# Design review: an antibody Fv against a Staphylococcaceae DUF1871 family protein

A loop glutamate, next to a phenylalanine, marks this site on a DUF1871 family protein from Staphylococcaceae. Both chains of the starting Fv reach it, VH with a histidine and VL with an arginine.

Target: MAEMEKNEVNIALYQLLADWNPMHFEDKTMGDAEVYEMMDAVHQIDDVNELARKFQSIFQYSFEEKLAIEDCQKKANEALSLEGTCGL

Starting design: VH: EVQLVQSGAEVKKPGASVKVSCKASGYTFTDYVMHWVRQAPGQGLEWIGGIIPKIGEAKYRQKFQGRVTMTADTSTSTVYMELSSLRSEDTAVYYCARKGDPSRDGIGFGALGVWGQGTLVTVSS VL: DVQVTQSPSSLSASVGDRVTITCRSSQSATDSDGDTGLSWYLHKPGKAPQLLIYEASNLASGVPDRFSGSGSGTDFTLTISSLQPEDFATYYCMQSLGMLRTFGQGTKVEIK

In silico complex, binder last:
């Protein structure tokens, strides 16, 4: 049973989501606004399919790129698993 | 209050290039893709491409690939579309366009809700 | 690539008529979640295009409610319930796929 403080979970979420880099930016920090939007979504949505759709919509809004829903589902599941180690 | 103001009409000879500008105001310029659409006389609307001003990356309809270049200047909130090797069939009104703001209840796939006034480009000998 | 076809290419109608324009896409504009990248525009000579309907059925701000849109998948319809003199224009559907935008060929509506 791993316990992480809330701040440590957010650092790990940032690393997970920034490393995903679905737009393939040479400088991954160019996607930071979207990464923070995704982190906020992870804290508010606990259904993997709903969260995956939210990830897809974040990138479609910002870059008008429709990410494959399967890739979004995979990343959403990883993010939810990571959050679940924080006190539950 | 959102406005897209384009440069004035151009007359060009075949083989030349044209660069049309689109100055944005009333919103955060780097938050939206800017699109270009044209209409040649007697023809329908035709999407040319779009640019992400935040990173300067553009995508083009394949038929324009190699002849069109889109750039953005974030310091002036202006996008540019340059079309080279002009032909008479490139005579058209060129529009810049941005997606409409989503209502509070929808983001959607980004219908083009904000349009510039259009720039007539005439290609003739 | 996506092909978008409108029907009819042109029509003539009288003020007060109900007008129906159809749009067919070679690829579904509706994803598995029901979100639809299909919009409708009005275009008059010398003016910028005007958005009428977004996401197949949502009325854009400031557009009169005599305009309505319906459809899903590959088949879509724009309806004008009671044609007005200012509705003489060319109408376009457009499919969105990521950044790509594909317009139909247009439908010219002429007032008798």
């Amino acid at each position: 049973m791993a316990e992480m403080e809330k701040n440590e979970v957010n650092i790990a979420l940032y690393q997970l989501l920034a490393d995903w880099n679905p737009m393939h930016f040479e400088d991954k920090t160019m996607g930071d606004a979207e990464v923070y939007e995704m982190m906020d979504a992870v804290h508010q949505i606990d259904d993997v399919n709903e969260l995956a759709r939210k990830f897809q919509s974040i990138f479609q809004y910002s870059f008008e790129e429709k990410l494959a829903i399967e890739d979004c589902q995979k990343k959403a599941n990883e993010a939810l698993s990571l959050e679940g180690t924080c006190g539950l | 209050e959102v406005q897209l103001v384009q440069s004035g009409a151009e007359v060009k000879k075949p083989g030349a290039s044209v660069k049309v500008s689109c100055k944005a105001s009333g919103y955060t310029f780097t938050d939206y893709v800017m699109h270009w659409v044209r209409q040649a006389p007697g023809q329908g609307l035709e999407w040319i491409g779009g640019i992400i001003p935040k990173i300067g990356e553009a995508k083009y309809r394949q038929k324009f690939q190699g002849r069109v270049t889109m750039t953005a200047d974030t310091s002036t909130s202006t996008v540019y579309m340059e079309l080279s090797s002009l032909r008479s069939e490139d005579t058209a009104v060129y529009y810049c366009a941005r997606k409409g703001d989503p209502s509070r209840d929808g983001i959607g796939f980004g219908a083009l809700g904000v349009w510039g006034q259009g720039t007539l480009v005439t290609v003739s000998s | 690539d996506v092909q978008v076809t409108q029907s009819p290419s042109s029509l003539s109608a009288s003020v007060g008529d109900r007008v129906t324009i159809t749009c067919r896409s070679s690829q579904s504009a509706t994803d598995s979640d029901g979100d639809t990248g299909l919009s409708w525009y009005l275009h008059k000579p010398g003016k910028a295009p005007q958005l009428l309907i977004y996401e197949a059925s949502n009325l854009a701000s400031g557009v009169p409610d005599r305009f309505s849109g319906s459809g899903s998948g590959t088949d879509f319809t724009l309806t004008i319930s009671s044609l007005q003199p200012e509705d003489f224009a060319t109408y376009y559907c457009m499919q969105s796929l990521g950044m790509l935008r594909t317009f139909g060929q247009g439908t010219k509506v002429e007032i008798k």

All structures and binding changes here are computed predictions, not laboratory measurements. Numbering is sequential along each chain; binder residues carry VH or VL, and unprefixed residues, such as that glutamate, E64, are the target's. Each round modifies the template, the best design so far, and only an improvement replaces it.

## The E64 loop and its flanks

Round 1. For VH H35Q + VH K59R, the predicted binding verdict is strongly unfavorable. In the template, VH H35 hydrogen-bonds to E64 and VH K59 forms a salt bridge with E65. The variant cannot be placed reliably, so neither substitution can be singled out.

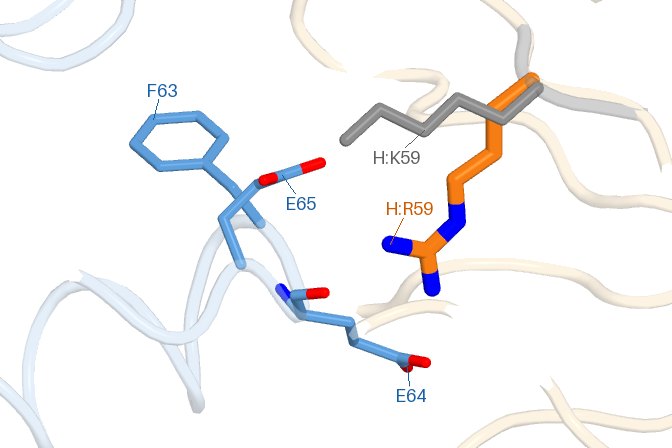
VH K59R overlaid on the earlier pose near F63, E64 and E65, with the old side chain gray, the new orange and target residues blue. Throughout, dashed lines are the polar contacts of just the one model drawn; the text goes by what most predictions agree on, which may be fewer bonds.

Round 2. The VH I107P + VH F109N variant is expected to bind about as strongly as the template. VH 107 makes no steady contact either way. VH N109 trades a graze of Q60 and K66 for a hydrogen bond to Q60, and VH R104 pairs with E37, without evident net benefit.

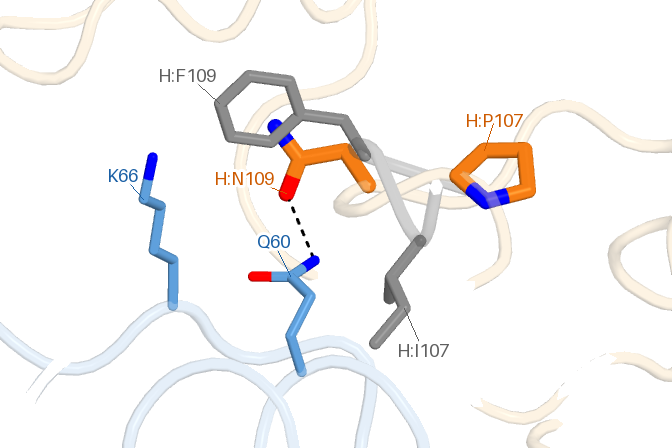
VH I107P + VH F109N near Q60 and K66, with the old binder overlaid on the new pose.

Round 3. If VL D33P + VL D35N is introduced, the prediction is impaired binding. VL D33 forms a salt bridge with R53, which VL D35 only brushes. Removing both charges or stiffening CDR-L1 may be responsible, but the variant's pose is uncertain.

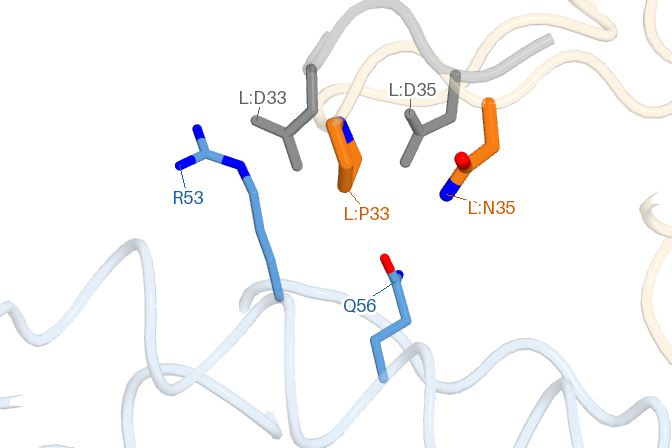
VL D33P + VL D35N beside R53 and Q56.

## Around Y61, F63 and K66

Round 4. With VH K99R introduced, predicted affinity rises, and the variant becomes the template. Lysine rests against Y61; arginine keeps that contact and adds packing and a salt bridge with E64. Its broad guanidinium group likely reaches the carboxylate more easily.

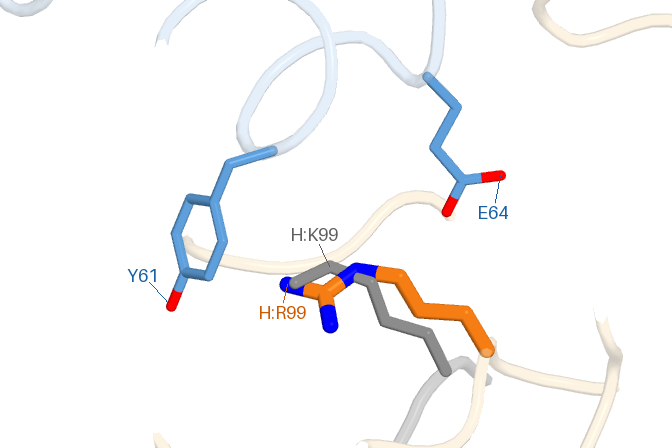
VH K99R with Y61 and E64.

Round 5. The VH R99Y + VH G106L mutant is predicted to bind less tightly than the template. Tyrosine still lies against Y61 and E64 but cannot form the salt bridge. That loss plausibly outweighs the new contact between VH L106 and Y61.

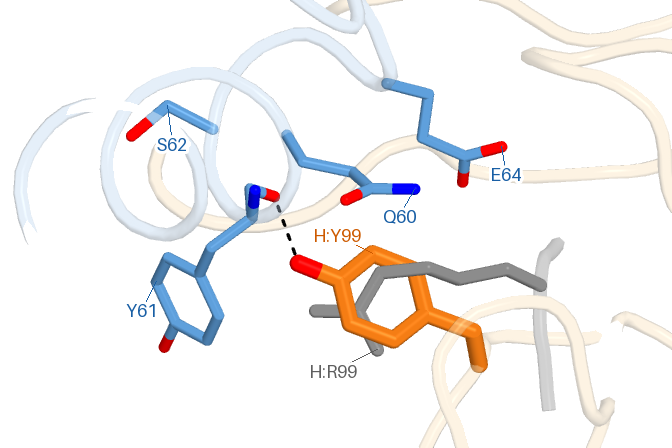
VH R99Y among Q60, Y61, S62 and E64.

Round 6. Looking at VH V33I + VH F109A, the computed verdict is strongly unfavorable. In the template, VH V33 sits against F63 and E64, and VH F109 now against Q60 and Y61. Alanine would give up most of the ring's surface, although no dependable pose confirms this as the cause.

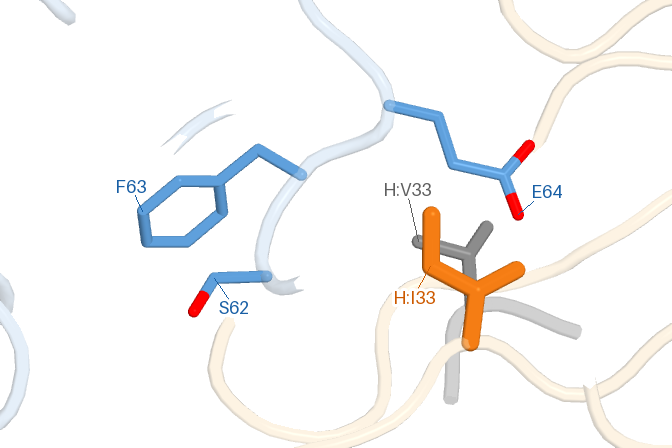
VH V33I beside S62, F63 and E64.

Round 7. The VH V33A + VH F109Y + VL D33I variant is expected to bind far less strongly. It shrinks the side chain facing F63, adds a hydroxyl near Q60 and Y61, and removes a carboxylate now bonded to Q56 and K66. With its placement unresolved, these effects cannot be separated.

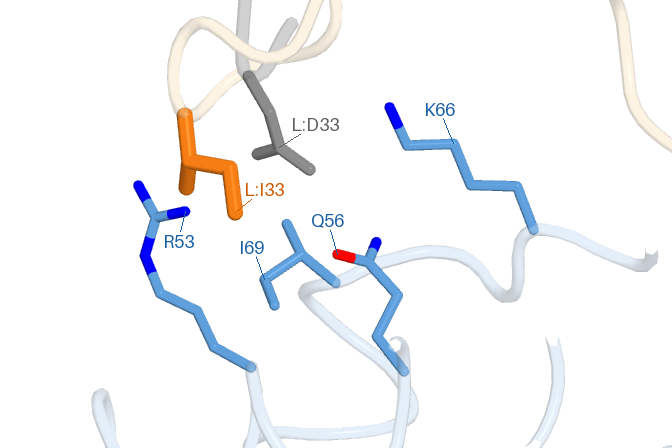
VL D33I with R53, Q56, K66 and I69.

Round 8. If VH V33I + VL D33L is introduced, modelled binding improves, and both substitutions enter the template. VH I33 keeps the contacts with F63 and E64. VL L33 gives up Q56 and K66 for I69, a natural hydrophobic partner, while VH K54 gains a hydrogen bond to S62. Neither substitution earns sole credit, but tolerance of VH I33 here points toward VH F109A as the problem in round 6.

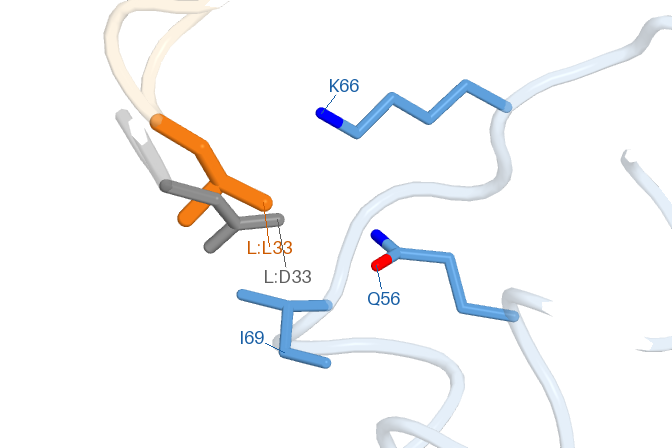
VL D33L with Q56, K66 and I69.

Round 9. With VH I52T + VH P102V, computed affinity falls. VH T52 still meets F63 but offers less hydrophobic surface, and VH V102 loses proline's faint touch on Y61. Hydrogen bonds from VH K54 to S62 and VH R99 to the Y61 backbone also disappear, suggesting a wider shift.

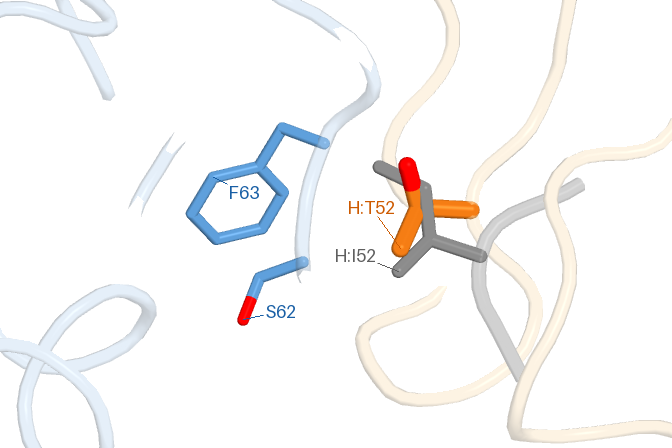
VH I52T beside S62 and F63.

## The CDR3 loops and their neighbors

Round 10. The VL D35S + VL G98L + VL R101I mutant is predicted to bind far less tightly. It removes the salt bridges from VL D35 to K66 and VL R101 to E64, and adds bulk where VL G98 skims E64 and E65. Any of these could explain why no reliable pose emerges.

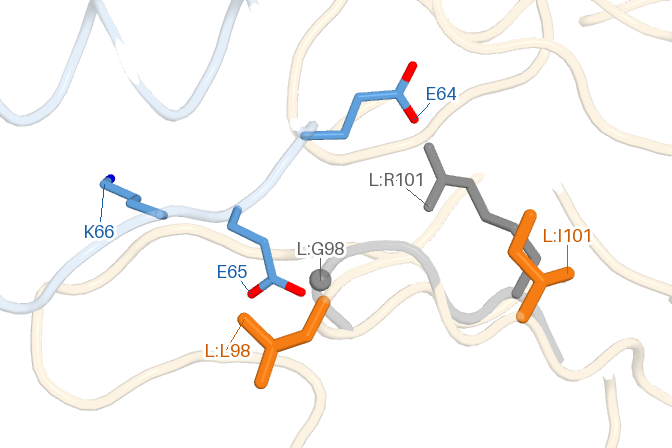
VL G98L + VL R101I overlaid on the earlier pose near E64, E65 and K66.

Round 11. For VH I33V + VH P102E, the predicted verdict is strongly unfavorable. Valine still contacts F63 and E64, and the glutamate finds no steady partner, so local contacts explain little. More distant losses may matter, including VH E57 against M30 and the VL D35 salt bridge to K66.

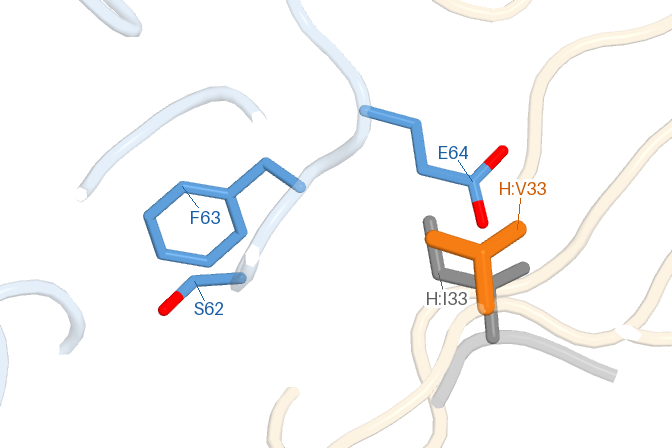
VH I33V with S62, F63 and E64.

Round 12. The VH P102V + VH I107L + VH F109L variant is expected to bind more strongly, and becomes the template. VH L107, at a previously idle position, takes over Q60 and Y61 from VH F109, while VH L109 lies along K66. VL S32 gains a hydrogen bond to E70, and VH I52 reaches F25. Since VH V102 has no steady contact, the leucines are the likelier contributors, though none of the three is isolated.

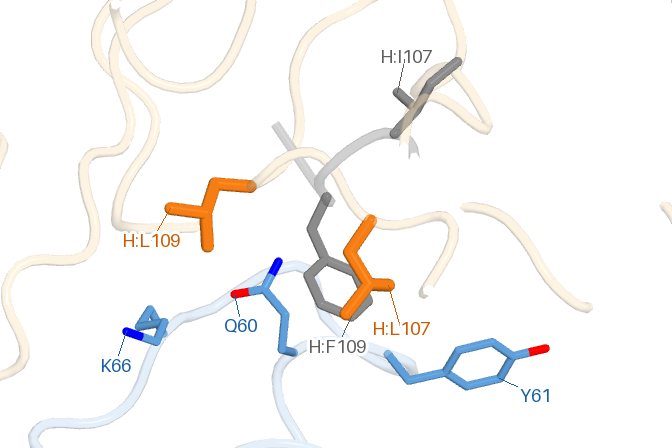
VH F109L + VH I107L with Q60, Y61 and K66.

Round 13. If VL G98Y + VL M99F is introduced, the prediction is severe impairment. Tyrosine, like glycine, hardly engages E64 and E65. VL F99 keeps the backbone hydrogen bond to E65 but loses the main-chain pairing with E64, so the rings may distort CDR-L3.

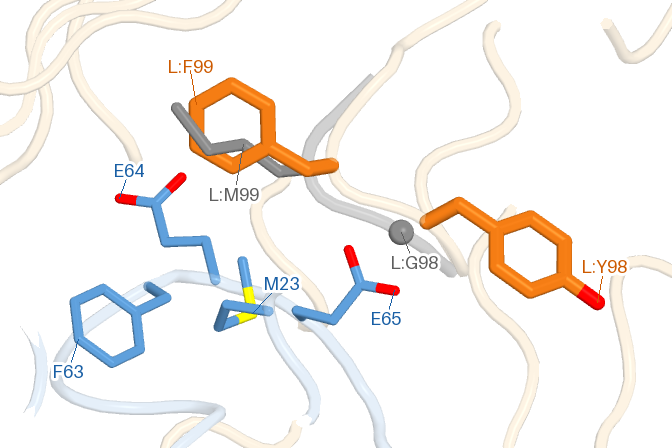
VL M99F + VL G98Y near M23, F63, E64 and E65.

## The rim, from E70 to F25

Round 14. With VL S32D introduced, modelled affinity drops. Serine hydrogen-bonds to E70, whereas aspartate puts a negative charge beside it. Repulsion in place of a hydrogen bond is the likely cause.

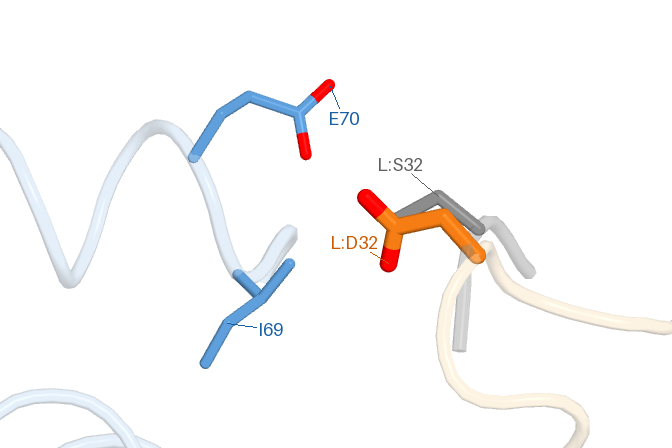
VL S32D beside I69 and E70.

Round 15. The VH L109I mutant is predicted to bind less tightly than the template. Leucine lies against K66; isoleucine loses that contact and only grazes Q60. The two are isomers, so shape appears to matter more than size here.

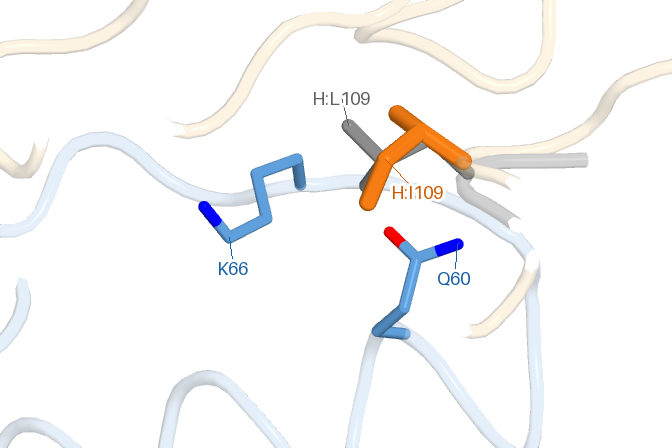
VH L109I with Q60 and K66.

Round 16. Looking at VH E57R, the computed verdict is strongly unfavorable. Glutamate covers F25 and M30, arginine only F25. Contacts from VH I52 to F25, VH K59 to the M23 backbone and VL L97 to the K66 backbone also go, suggesting that the longer, positive side chain unsettles the fit beyond CDR-H2.

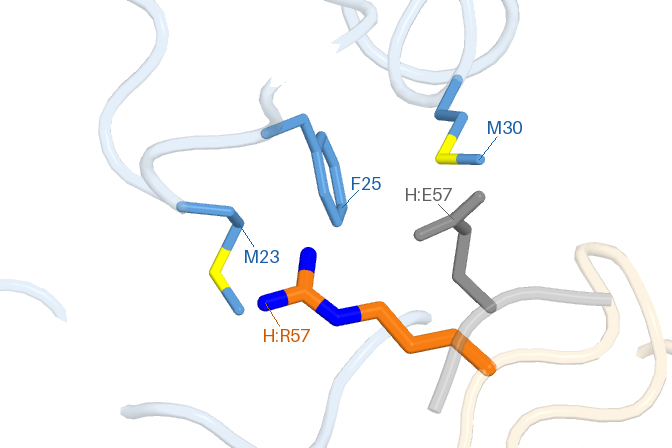
VH E57R with M23, F25 and M30.

Round 17. The VL L33M variant is expected to bind about as strongly, so leucine stays. Methionine keeps I69 but not R53, and VH L109 slips off K66. The retained hydrophobic contact may suffice, though it is unclear why the losses cost so little.

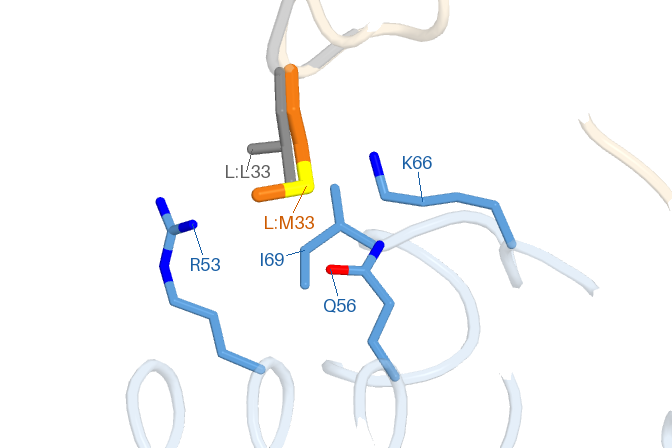
VL L33M among R53, Q56, K66 and I69.

Round 18. If VH D31Y + VL S32I + VL R101G is introduced, predicted binding is severely impaired. VH D31 only brushes Y61, whereas VL S32 bonds to E70 and VL R101 to E64. Losing those polar links is a plausible cause, but the variant has no trustworthy pose.

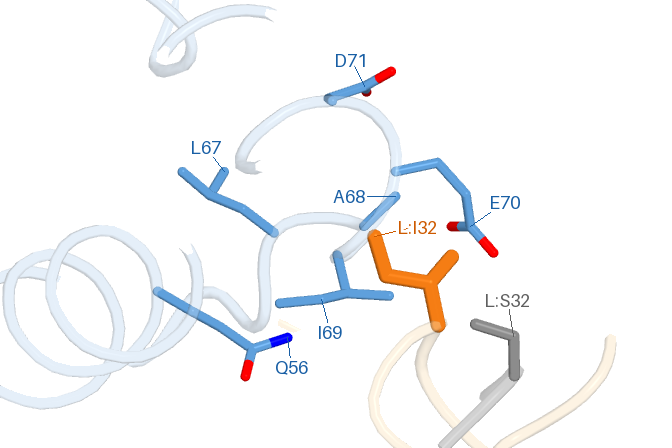
VL S32I overlaid on the earlier pose near Q56, I69 and E70.

## The whole interface

The best design comes from round 12 and is predicted to bind far better than the start, with a confidently modelled interface. It carries VH V33I + VH K99R + VH P102V + VH I107L + VH F109L + VL D33L.

Final design: VH: EVQLVQSGAEVKKPGASVKVSCKASGYTFTDYIMHWVRQAPGQGLEWIGGIIPKIGEAKYRQKFQGRVTMTADTSTSTVYMELSSLRSEDTAVYYCARRGDVSRDGLGLGALGVWGQGTLVTVSS VL: DVQVTQSPSSLSASVGDRVTITCRSSQSATDSLGDTGLSWYLHKPGKAPQLLIYEASNLASGVPDRFSGSGSGTDFTLTISSLQPEDFATYYCMQSLGMLRTFGQGTKVEIK

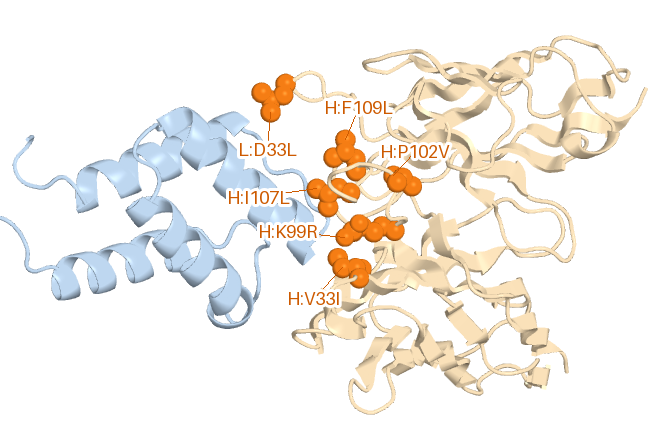
The final complex, with the target pale blue, the binder pale orange and side chains that differ from the start as orange spheres.

The predictions favor surrounding E64 with hydrogen-bond donors and positive charge: VH H35, VH R99, VL R101 and the VL M99 backbone. VH K99R is the only gain traced to one substitution, although the final model shows its packing without the salt bridge. K66 is served by the acids VL D31 and VL D35 and by the VL L97 backbone, and E70 by the small, neutral VL S32.

Around these polar anchors, the predictions favor aliphatic side chains: VH I33 and VH I52 on F63, VH L107 on Q60 and Y61, VH L109 on K66, and leucine or methionine at VL 33 on I69. VH I55 and VH E57 cover F25 and M30.

They disfavor aspartate at VL 32, arginine at VH 57 and isoleucine at VH 109. On the weaker evidence of combined substitutions, they also argue against aromatic bulk at VL 98 and VL 99, and against removing any of the side chains that bond to E64.